# Design review: a minibinder for an ABM domain-containing protein

The target was an ABM domain-containing protein from the Terrabacteria group.

Target sequence: MIEFIWEVVVKKDGRGQFELAFGPGGAWSKLFAKCPGFRGTTLLRGTRDLQRYLVIDVWDSEGQREQSLAELETEYEKLQAALGAWTESIVELGVYRVLAEGTVRSRSFTQRSEKRAPPRRIR

Starting binder sequence: NVEAAKNIMKKLRKRGKAAKKILKKLSPKERKKVLKAFLKLLAFAIDIIEAAAEKNEDDNGDDTEILEDYMEEIFEMGSEVWELLEENEEEKQ

Modelled complex:
């Protein structure tokens, strides 16, 4: 798996629009949902700088992403234009290979019995 | 504050229900306008909820959970609106 990591500084009055577009089920994820090799997007906001976000796109490979962006060029350009209206800066931090994923699981979460309420995941 | 967040969520739910009742009767152009207007309301609601969360710095657990639940609800509404916008674009073909 390959992660594409962006740092975005969002205008104060654009935070809601940005989060809506890049949040769960938002326009960004829906654009790529039909693309082979797209796994999803993680949206992070700074705990101290509430206008600073990380956007992490997860793909099976860099080549699959490049092909998908070429096929979706028009729609991708529309989202980038909207993004520009909400943001002060966009910086590509880089492309990273996932070597390992550690899960921190509390033993208090009994997965067999947790099919009703979503668990609290407050960091 | 949390009261403002509660009020905007009530408004969202009411507007969402009203919009669903009329969407089938609207032309594709009218549907797009209604859906985009609702997206702007959702974005505004996010700003209100985040402002309430910032003022709740003492980590009142009940209020924090309420605000997080509102955010999840907003994202679910947003996902539905984006899906409807996509369907509306296909219908214009």
């Amino acid at each position: 798996m390959i992660e594409f990591i962006w740092e975005v500084v969002v205008k104060k009055d654009g935070r809601g629009q940005f989060e809506l577009a890049f949040g769960p089920g938002g326009a960004w994820s829906k654009l790529f949902a039909k693309c082979p090799g797209f796994r999803g997007t993680t949206l992070l906001r700074g705990t101290r700088d509430l206008q600073r976000y990380l956007v992490i796109d997860v793909w099976d490979s860099e080549g699959q992403r490049e092909q998908s962006l070429a096929e979706l060029e028009t729609e991708y350009e529309k989202l980038q234009a909207a993004l520009g209206a909400w943001t002060e800066s966009i910086v590509e931090l880089g492309v990273y290979r996932v070597l390992a994923e550690g899960t921190v699981r509390s033993r208090s979460f009994t997965q067999r019995s947790e099919k009703r309420a979503p668990p609290r995941r407050i960091r | 504050n949390v009261e403002a967040a509660k009020n905007i969520m009530k408004k969202l739910r009411k507007r969402g229900k009203a919009a669903k009742k009329i969407l089938k009767k609207l032309s594709p152009k009218e549907r797009k306008k209604v859906l985009k207007a609702f997206l702007k309301l959702l974005a505004f609601a996010i700003d209100i909820i985040e402002a309430a969360a910032e003022k709740n710095e003492d980590d009142n657990g009940d209020d924090t959970e309420i605000l997080e639940d509102y955010m999840e609800e907003i994202f679910e509404m947003g996902s539905e609106v984006w899906e409807l916008l996509e369907e509306n674009e296909e219908e214009k073909q």

All structures and changes in binding described here were predicted by computer, not measured in the lab.

## Helix 2 charges and the surface of helix 3

Round 1 made the swap E50→R in binder helix 2, where the glutamate formed salt bridges with target R15 and R45 but lay close to the target's acidic E19. The variant was predicted to bind more avidly than the starting design and became the parent, the design on which further swaps were made. R50 paired with target E19, and binder E54 picked up target R45. Turning repulsion from E19 into attraction probably outweighed placing an arginine near R45.

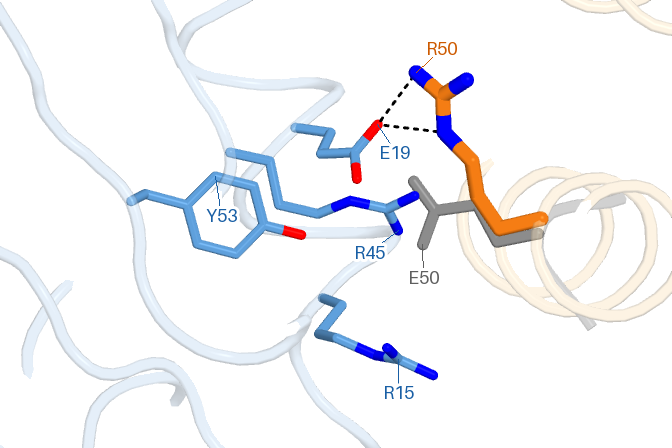
E50→R beside target R15, E19, R45 and Y53, with the old side chain gray, the new one orange and target residues blue. Throughout, dashed lines are the polar contacts of just the one model drawn; the text goes by what most predictions agree on, which may be fewer bonds.

Round 2 tried K20→W/L42→K/R50→Q/E80→W. L42 rested against target L20 and R50 paired with target E19; the others had no stable contact. The swaps probably impaired binding severely and were dropped. No reliable bound arrangement emerged. Putting a charge against leucine and removing a salt bridge were both plausible causes.

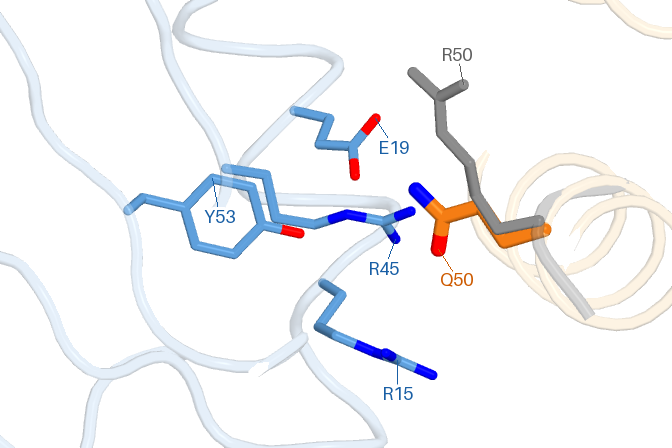
R50→Q, overlaid on the parent's pose, with target R15, E19, R45 and Y53.

Round 3 made E72→D, shortening a helix 3 side chain with no lasting target contact. The predicted consequence for complex formation was essentially none, and the parent stayed. The binder shifted, but D72 also found no steady partner, which may explain the indifference.

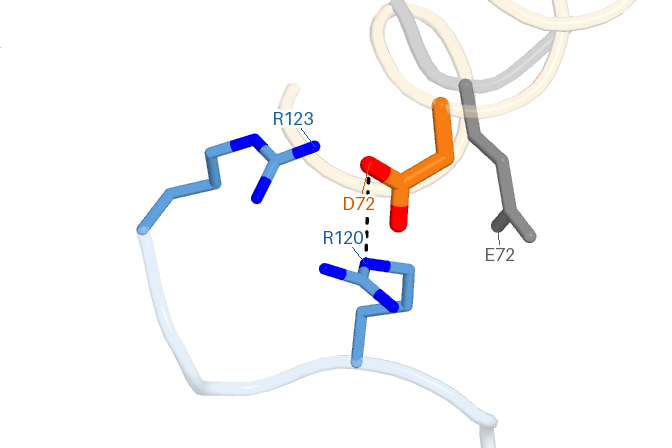
E72→D with target R120 and R123.

Round 4 combined R50→K/E73→M/E80→R. Only R50 had engaged the target, bridging to E19 near R45. The variant was expected to bind far less avidly than the parent and was set aside. It could not be placed with confidence. Lysine may have substituted poorly for arginine, or losing acids from helix 3 may have hurt against the target's basic residues.

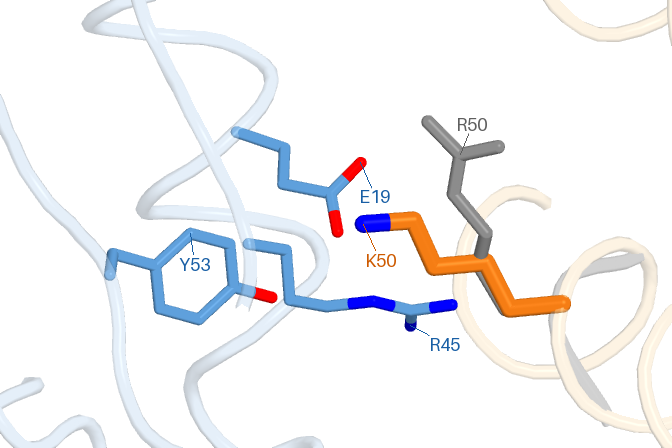
R50→K, superimposed on the parent's pose, with target E19, R45 and Y53.

## The faces meeting target L20, K30 and R45

Round 5 tested L39→W/I74→L/S79→Y. L39 lay against target L20, I74 grazed it, and S79 sat on target G25 while hydrogen-bonding to target K30. Together they probably weakened binding greatly, so the parent was kept. The complex was too uncertain to read, though aromatic rings at 39 and 79 could have crowded the interface.

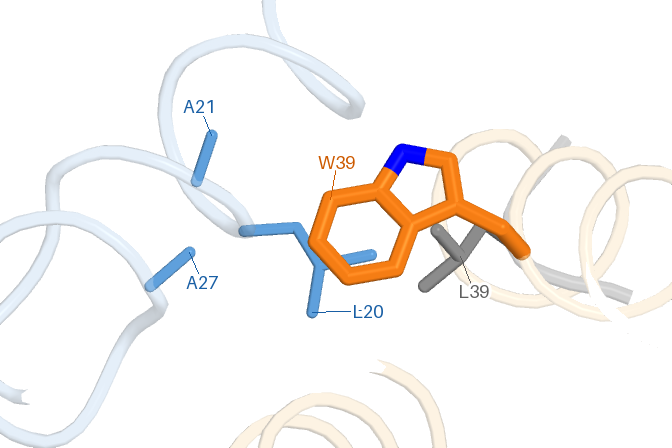
L39→W with target L20, A21 and A27.

Round 6 removed acids from helix 3 with E73→L/E83→A/E89→F. E83 had formed a salt bridge with target K30, while the others had no regular partner. The modelled consequence was a large loss in complex formation, and the swaps were discarded. With no dependable pose, the missing bridge and reduced negative charge remained only suspects.

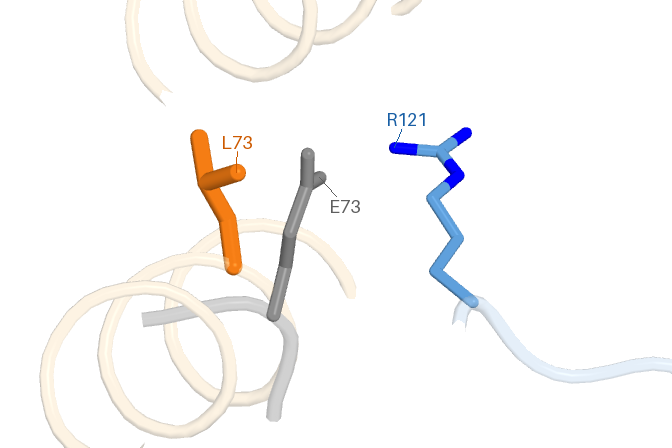
E73→L, overlaid on the parent's pose, with target R121.

Round 7 tried A43→Y/I46→M/W82→L. A43 touched target G16 and Q17, I46 covered target G16, E19 and L20, and W82 lay across target G26, A27 and K30. The variant was predicted to bind far less avidly and was not kept. No convincing complex formed in the model. Tyrosine may have been too large for the alanine's space, but its effect was not isolated.

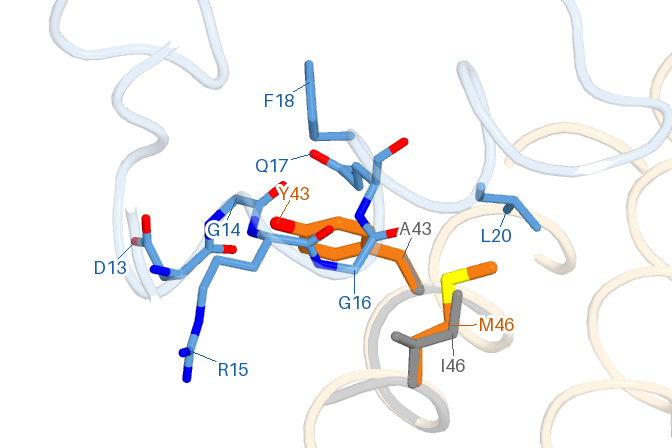
A43→Y/I46→M, laid onto the parent's pose, with target residues including G16, Q17 and L20.

Round 8 made I46→L alone, at the same contact with target G16, E19 and L20. This probably impaired binding severely, and isoleucine stayed. The binder no longer had a well-defined placement. Leucine matches isoleucine in size but branches farther from the backbone, suggesting that shape mattered here beyond hydrophobicity.

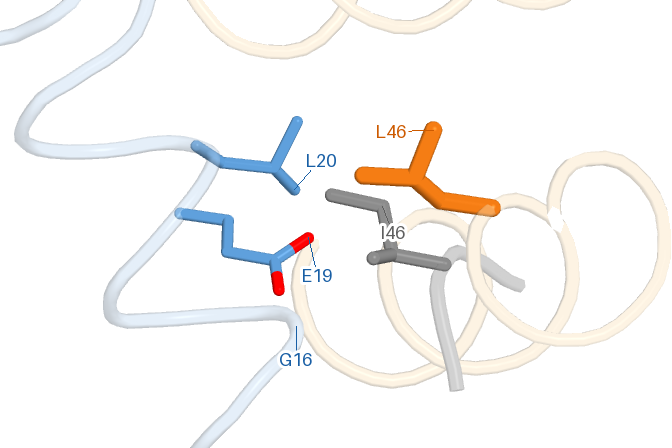
I46→L with target G16, E19 and L20.

Round 9 made E54→D in helix 2, where glutamate bridged to target R45 and touched target L50. The computed effect on complex formation was a gain, and this became the parent. D54 kept the salt bridge as the binder shifted. The shorter acid may have held the same partner from a better seating.

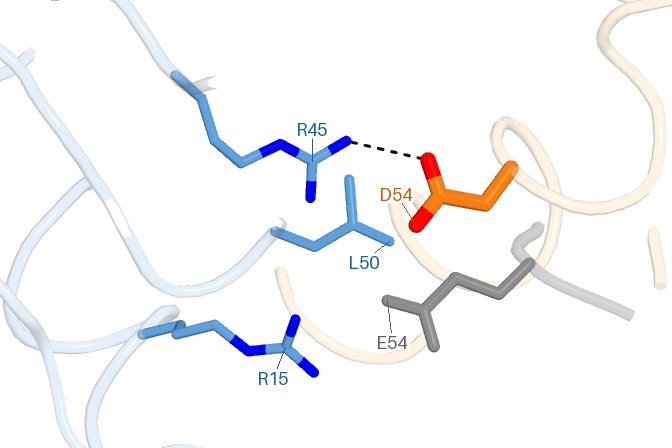
E54→D with target R15, R45 and L50.

Round 10 tested G78→S, at a helix 3 glycine that only brushed target L20. The variant was expected to bind far less avidly than the parent and was rejected. Serine still brushed L20, but the binder moved and its S79 lost contact with target G25 and K30. Even a small side chain apparently disturbed the helix's close approach.

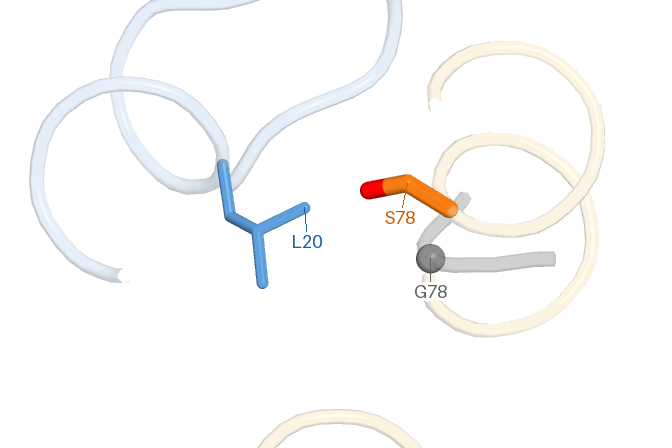
G78→S with target L20.

Round 11 made D47→N, neutralizing a helix 2 residue hydrogen-bonded to the backbone of target G16. The swap probably impaired binding, and the parent stood. N47 kept that bond in a shifted pose, so the contacts did not explain the loss.

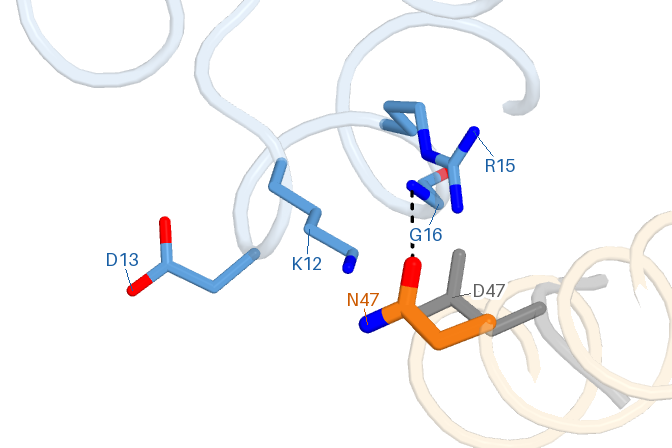
D47→N with target K12, D13, R15 and G16.

Round 12 combined A43→Y/D54→Q/W82→Q. A43 had met target G16 and Q17, D54 target R45, and W82 target G26, A27 and K30. The predicted result for complex formation was a large loss, and nothing was carried forward. No trustworthy pose was available, but crowding at 43 and losing the charge at 54 were reasonable explanations.

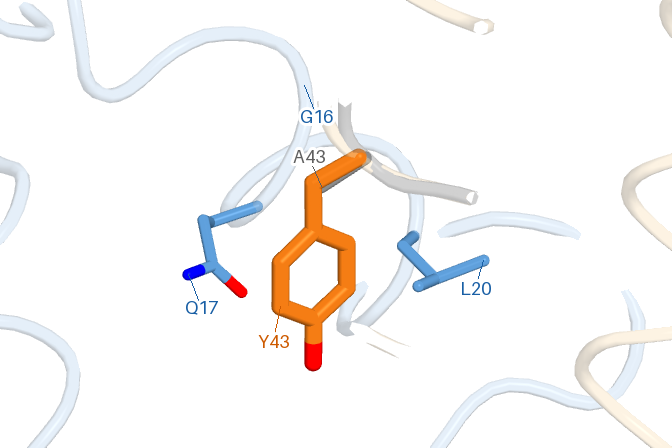
A43→Y, superimposed on the parent's pose, with target G16, Q17 and L20.

Round 13 tried A43→G/D47→N/W82→T/E83→D. A43 sat against target G16 and Q17, and D47 bonded to that glycine's backbone. W82 covered target G26, A27 and K30, and E83 paired with that lysine. The variant was predicted to bind more avidly and became the parent.

G43 made only glancing contacts, N47 kept the backbone bond, T82 touched target A27 and K30, and D83 kept the salt bridge. The binder shifted, and its L39 traded packing against target L20 for a backbone hydrogen bond to target Q17. Smaller side chains may have let the helices settle differently. No single swap could be credited, and D47→N had been unfavorable alone.

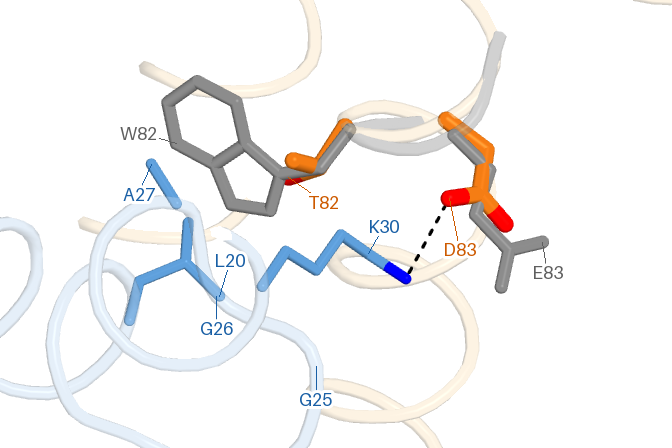
W82→T/E83→D with target L20, G25, G26, A27 and K30.

## The charged edges

Round 14 made R50→E/E72→Q/D83→E. R50 had paired with target E19 and D83 with target K30, while E72 had no steady partner. The swaps probably impaired binding greatly and were dropped. E50 regained target R15 and R45 but again faced E19. E83 kept its bridge, while binder E86 lost one to target K34. Renewed repulsion at 50 was a likely contributor, consistent with round 1.

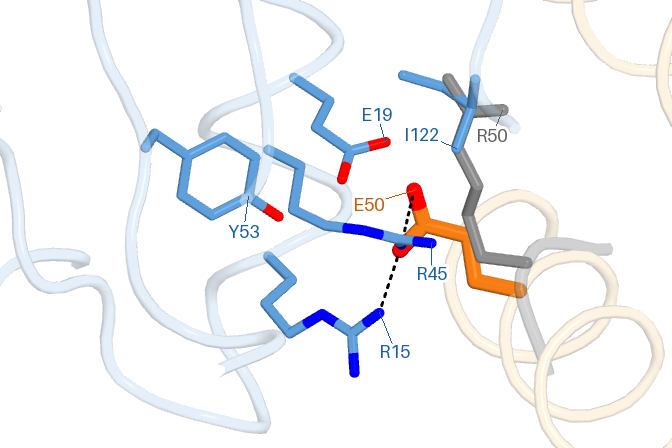
R50→E with target R15, E19, R45, Y53 and I122.

Round 15 tested A51→D/E80→V/E89→D, at positions without persistent target contacts. The modelled consequence for complex formation was a gain, making this the parent. D51 formed a salt bridge with target R15 and D89 with target K78, while V80 stayed unengaged. Either bridge could have helped, with D51 supplying the acid for R15 that E50 had once provided.

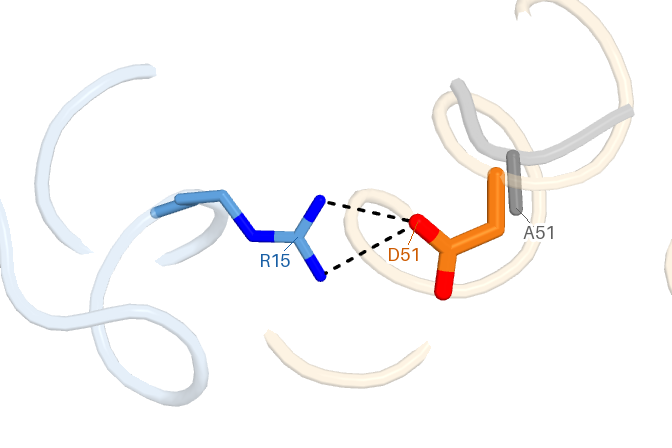
A51→D with target R15.

## Around target Q17 and L20, and along helix 3

Round 16 combined I46→L/T64→V/G78→S. I46 fitted against target G16, E19 and L20, G78 skimmed target L20 and G25, and T64 had no stable contact. The variant was expected to bind far less avidly than the parent and was discarded. In a shifted pose, L46 retained only target L20, which S78 now pressed against. Binder L42 lost that leucine, and binder L39 and N47 lost hydrogen bonds to target Q17 and D13, respectively. Binder R50 and D51 moved up to target R45. The swaps at 46 and 78, each unfavorable alone, probably unseated the helices.

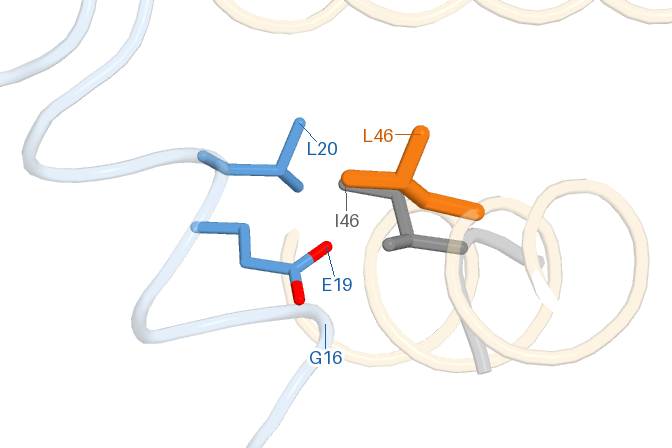
I46→L with target G16, E19 and L20.

Round 17 tried K55→E/E73→Q/G78→S. Of these, only G78 had touched the target, lightly, at L20 and G25. The swaps probably impaired binding, and the parent remained. S78 grazed target L20, G25 and G26, while binder T82 lost target A27 and binder D89 lost target K78. Serine may again have disturbed contacts farther along helix 3.

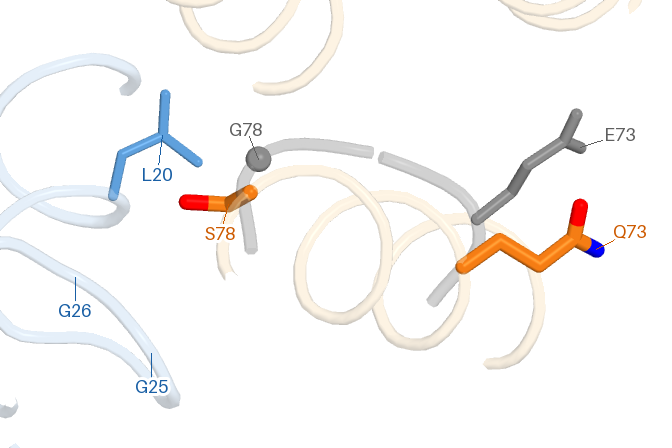
G78→S/E73→Q with target L20, G25 and G26.

Round 18 repeated E72→D on the current parent, where E72 still lacked a steady partner. The computed effect on complex formation was negligible, and the swap was not adopted. D72 was equally unengaged, suggesting that the acid's length mattered little.

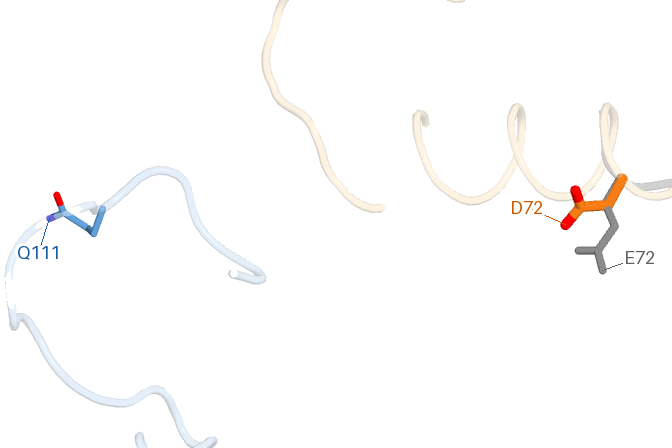
E72→D with target Q111.

Round 19 made K40→A, trimming a helix 2 lysine in marginal contact with target Q17. The variant was predicted to bind less avidly than the parent, so lysine stayed. A40 still grazed Q17, but the backbone of binder L39 lost its hydrogen bond to that glutamine. Lysine may have supported the bond indirectly.

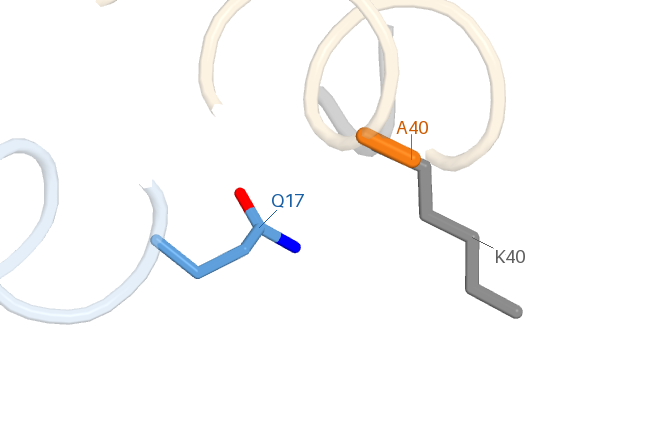
K40→A with target Q17.

## The interface as a whole

The best design came from round 15 and carried A43→G/D47→N/E50→R/A51→D/E54→D/E80→V/W82→T/E83→D/E89→D. It was predicted to bind far better than the start, with a confidently modelled interface.

Final binder sequence: NVEAAKNIMKKLRKRGKAAKKILKKLSPKERKKVLKAFLKLLGFAINIIRDAADKNEDDNGDDTEILEDYMEEIFEMGSVVTDLLEENDEEKQ

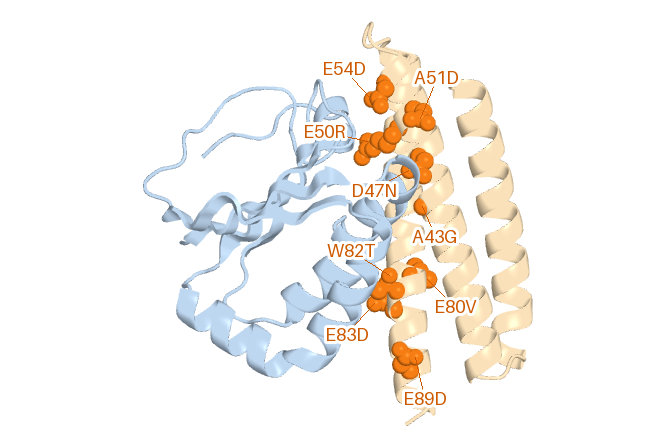
The final complex, with the target pale blue, the binder pale orange and side chains that differ from the start as orange spheres.

The predictions favored a closely fitted hydrophobic center around target L20, made by binder L42, I46 and F75, with F75 also covering target G23 and P24. Isoleucine was preferred to leucine at 46, and glycine to serine at 78. Small residues accompanied this center: binder G43, S79 against target G25 and K30, and T82 against target A27 and K30. Binder N47 hydrogen-bonded to the backbone of target D13 and G16, though asparagine was favored only as part of a combination.

Around the center, the predictions favored charges matched to individual partners. On helix 2, that meant arginine at 50 for target E19, and aspartates at 51 and 54 for target R15 and R45. On helix 3, D83, E86 and D89 met target K30, K34 and K78, respectively. Binder E65, E68 and D69 engaged the target's R112 and R116 patch, although no swap tested them.

The clearest things to avoid, on these predictions, were leucine at binder position 46, serine at 78, glutamate at 50 and alanine at 40. Large aromatics at 39, 43 or 79, a charge at 42, and stripping several acids from helix 3 also looked unfavorable, but that evidence came only from combined swaps.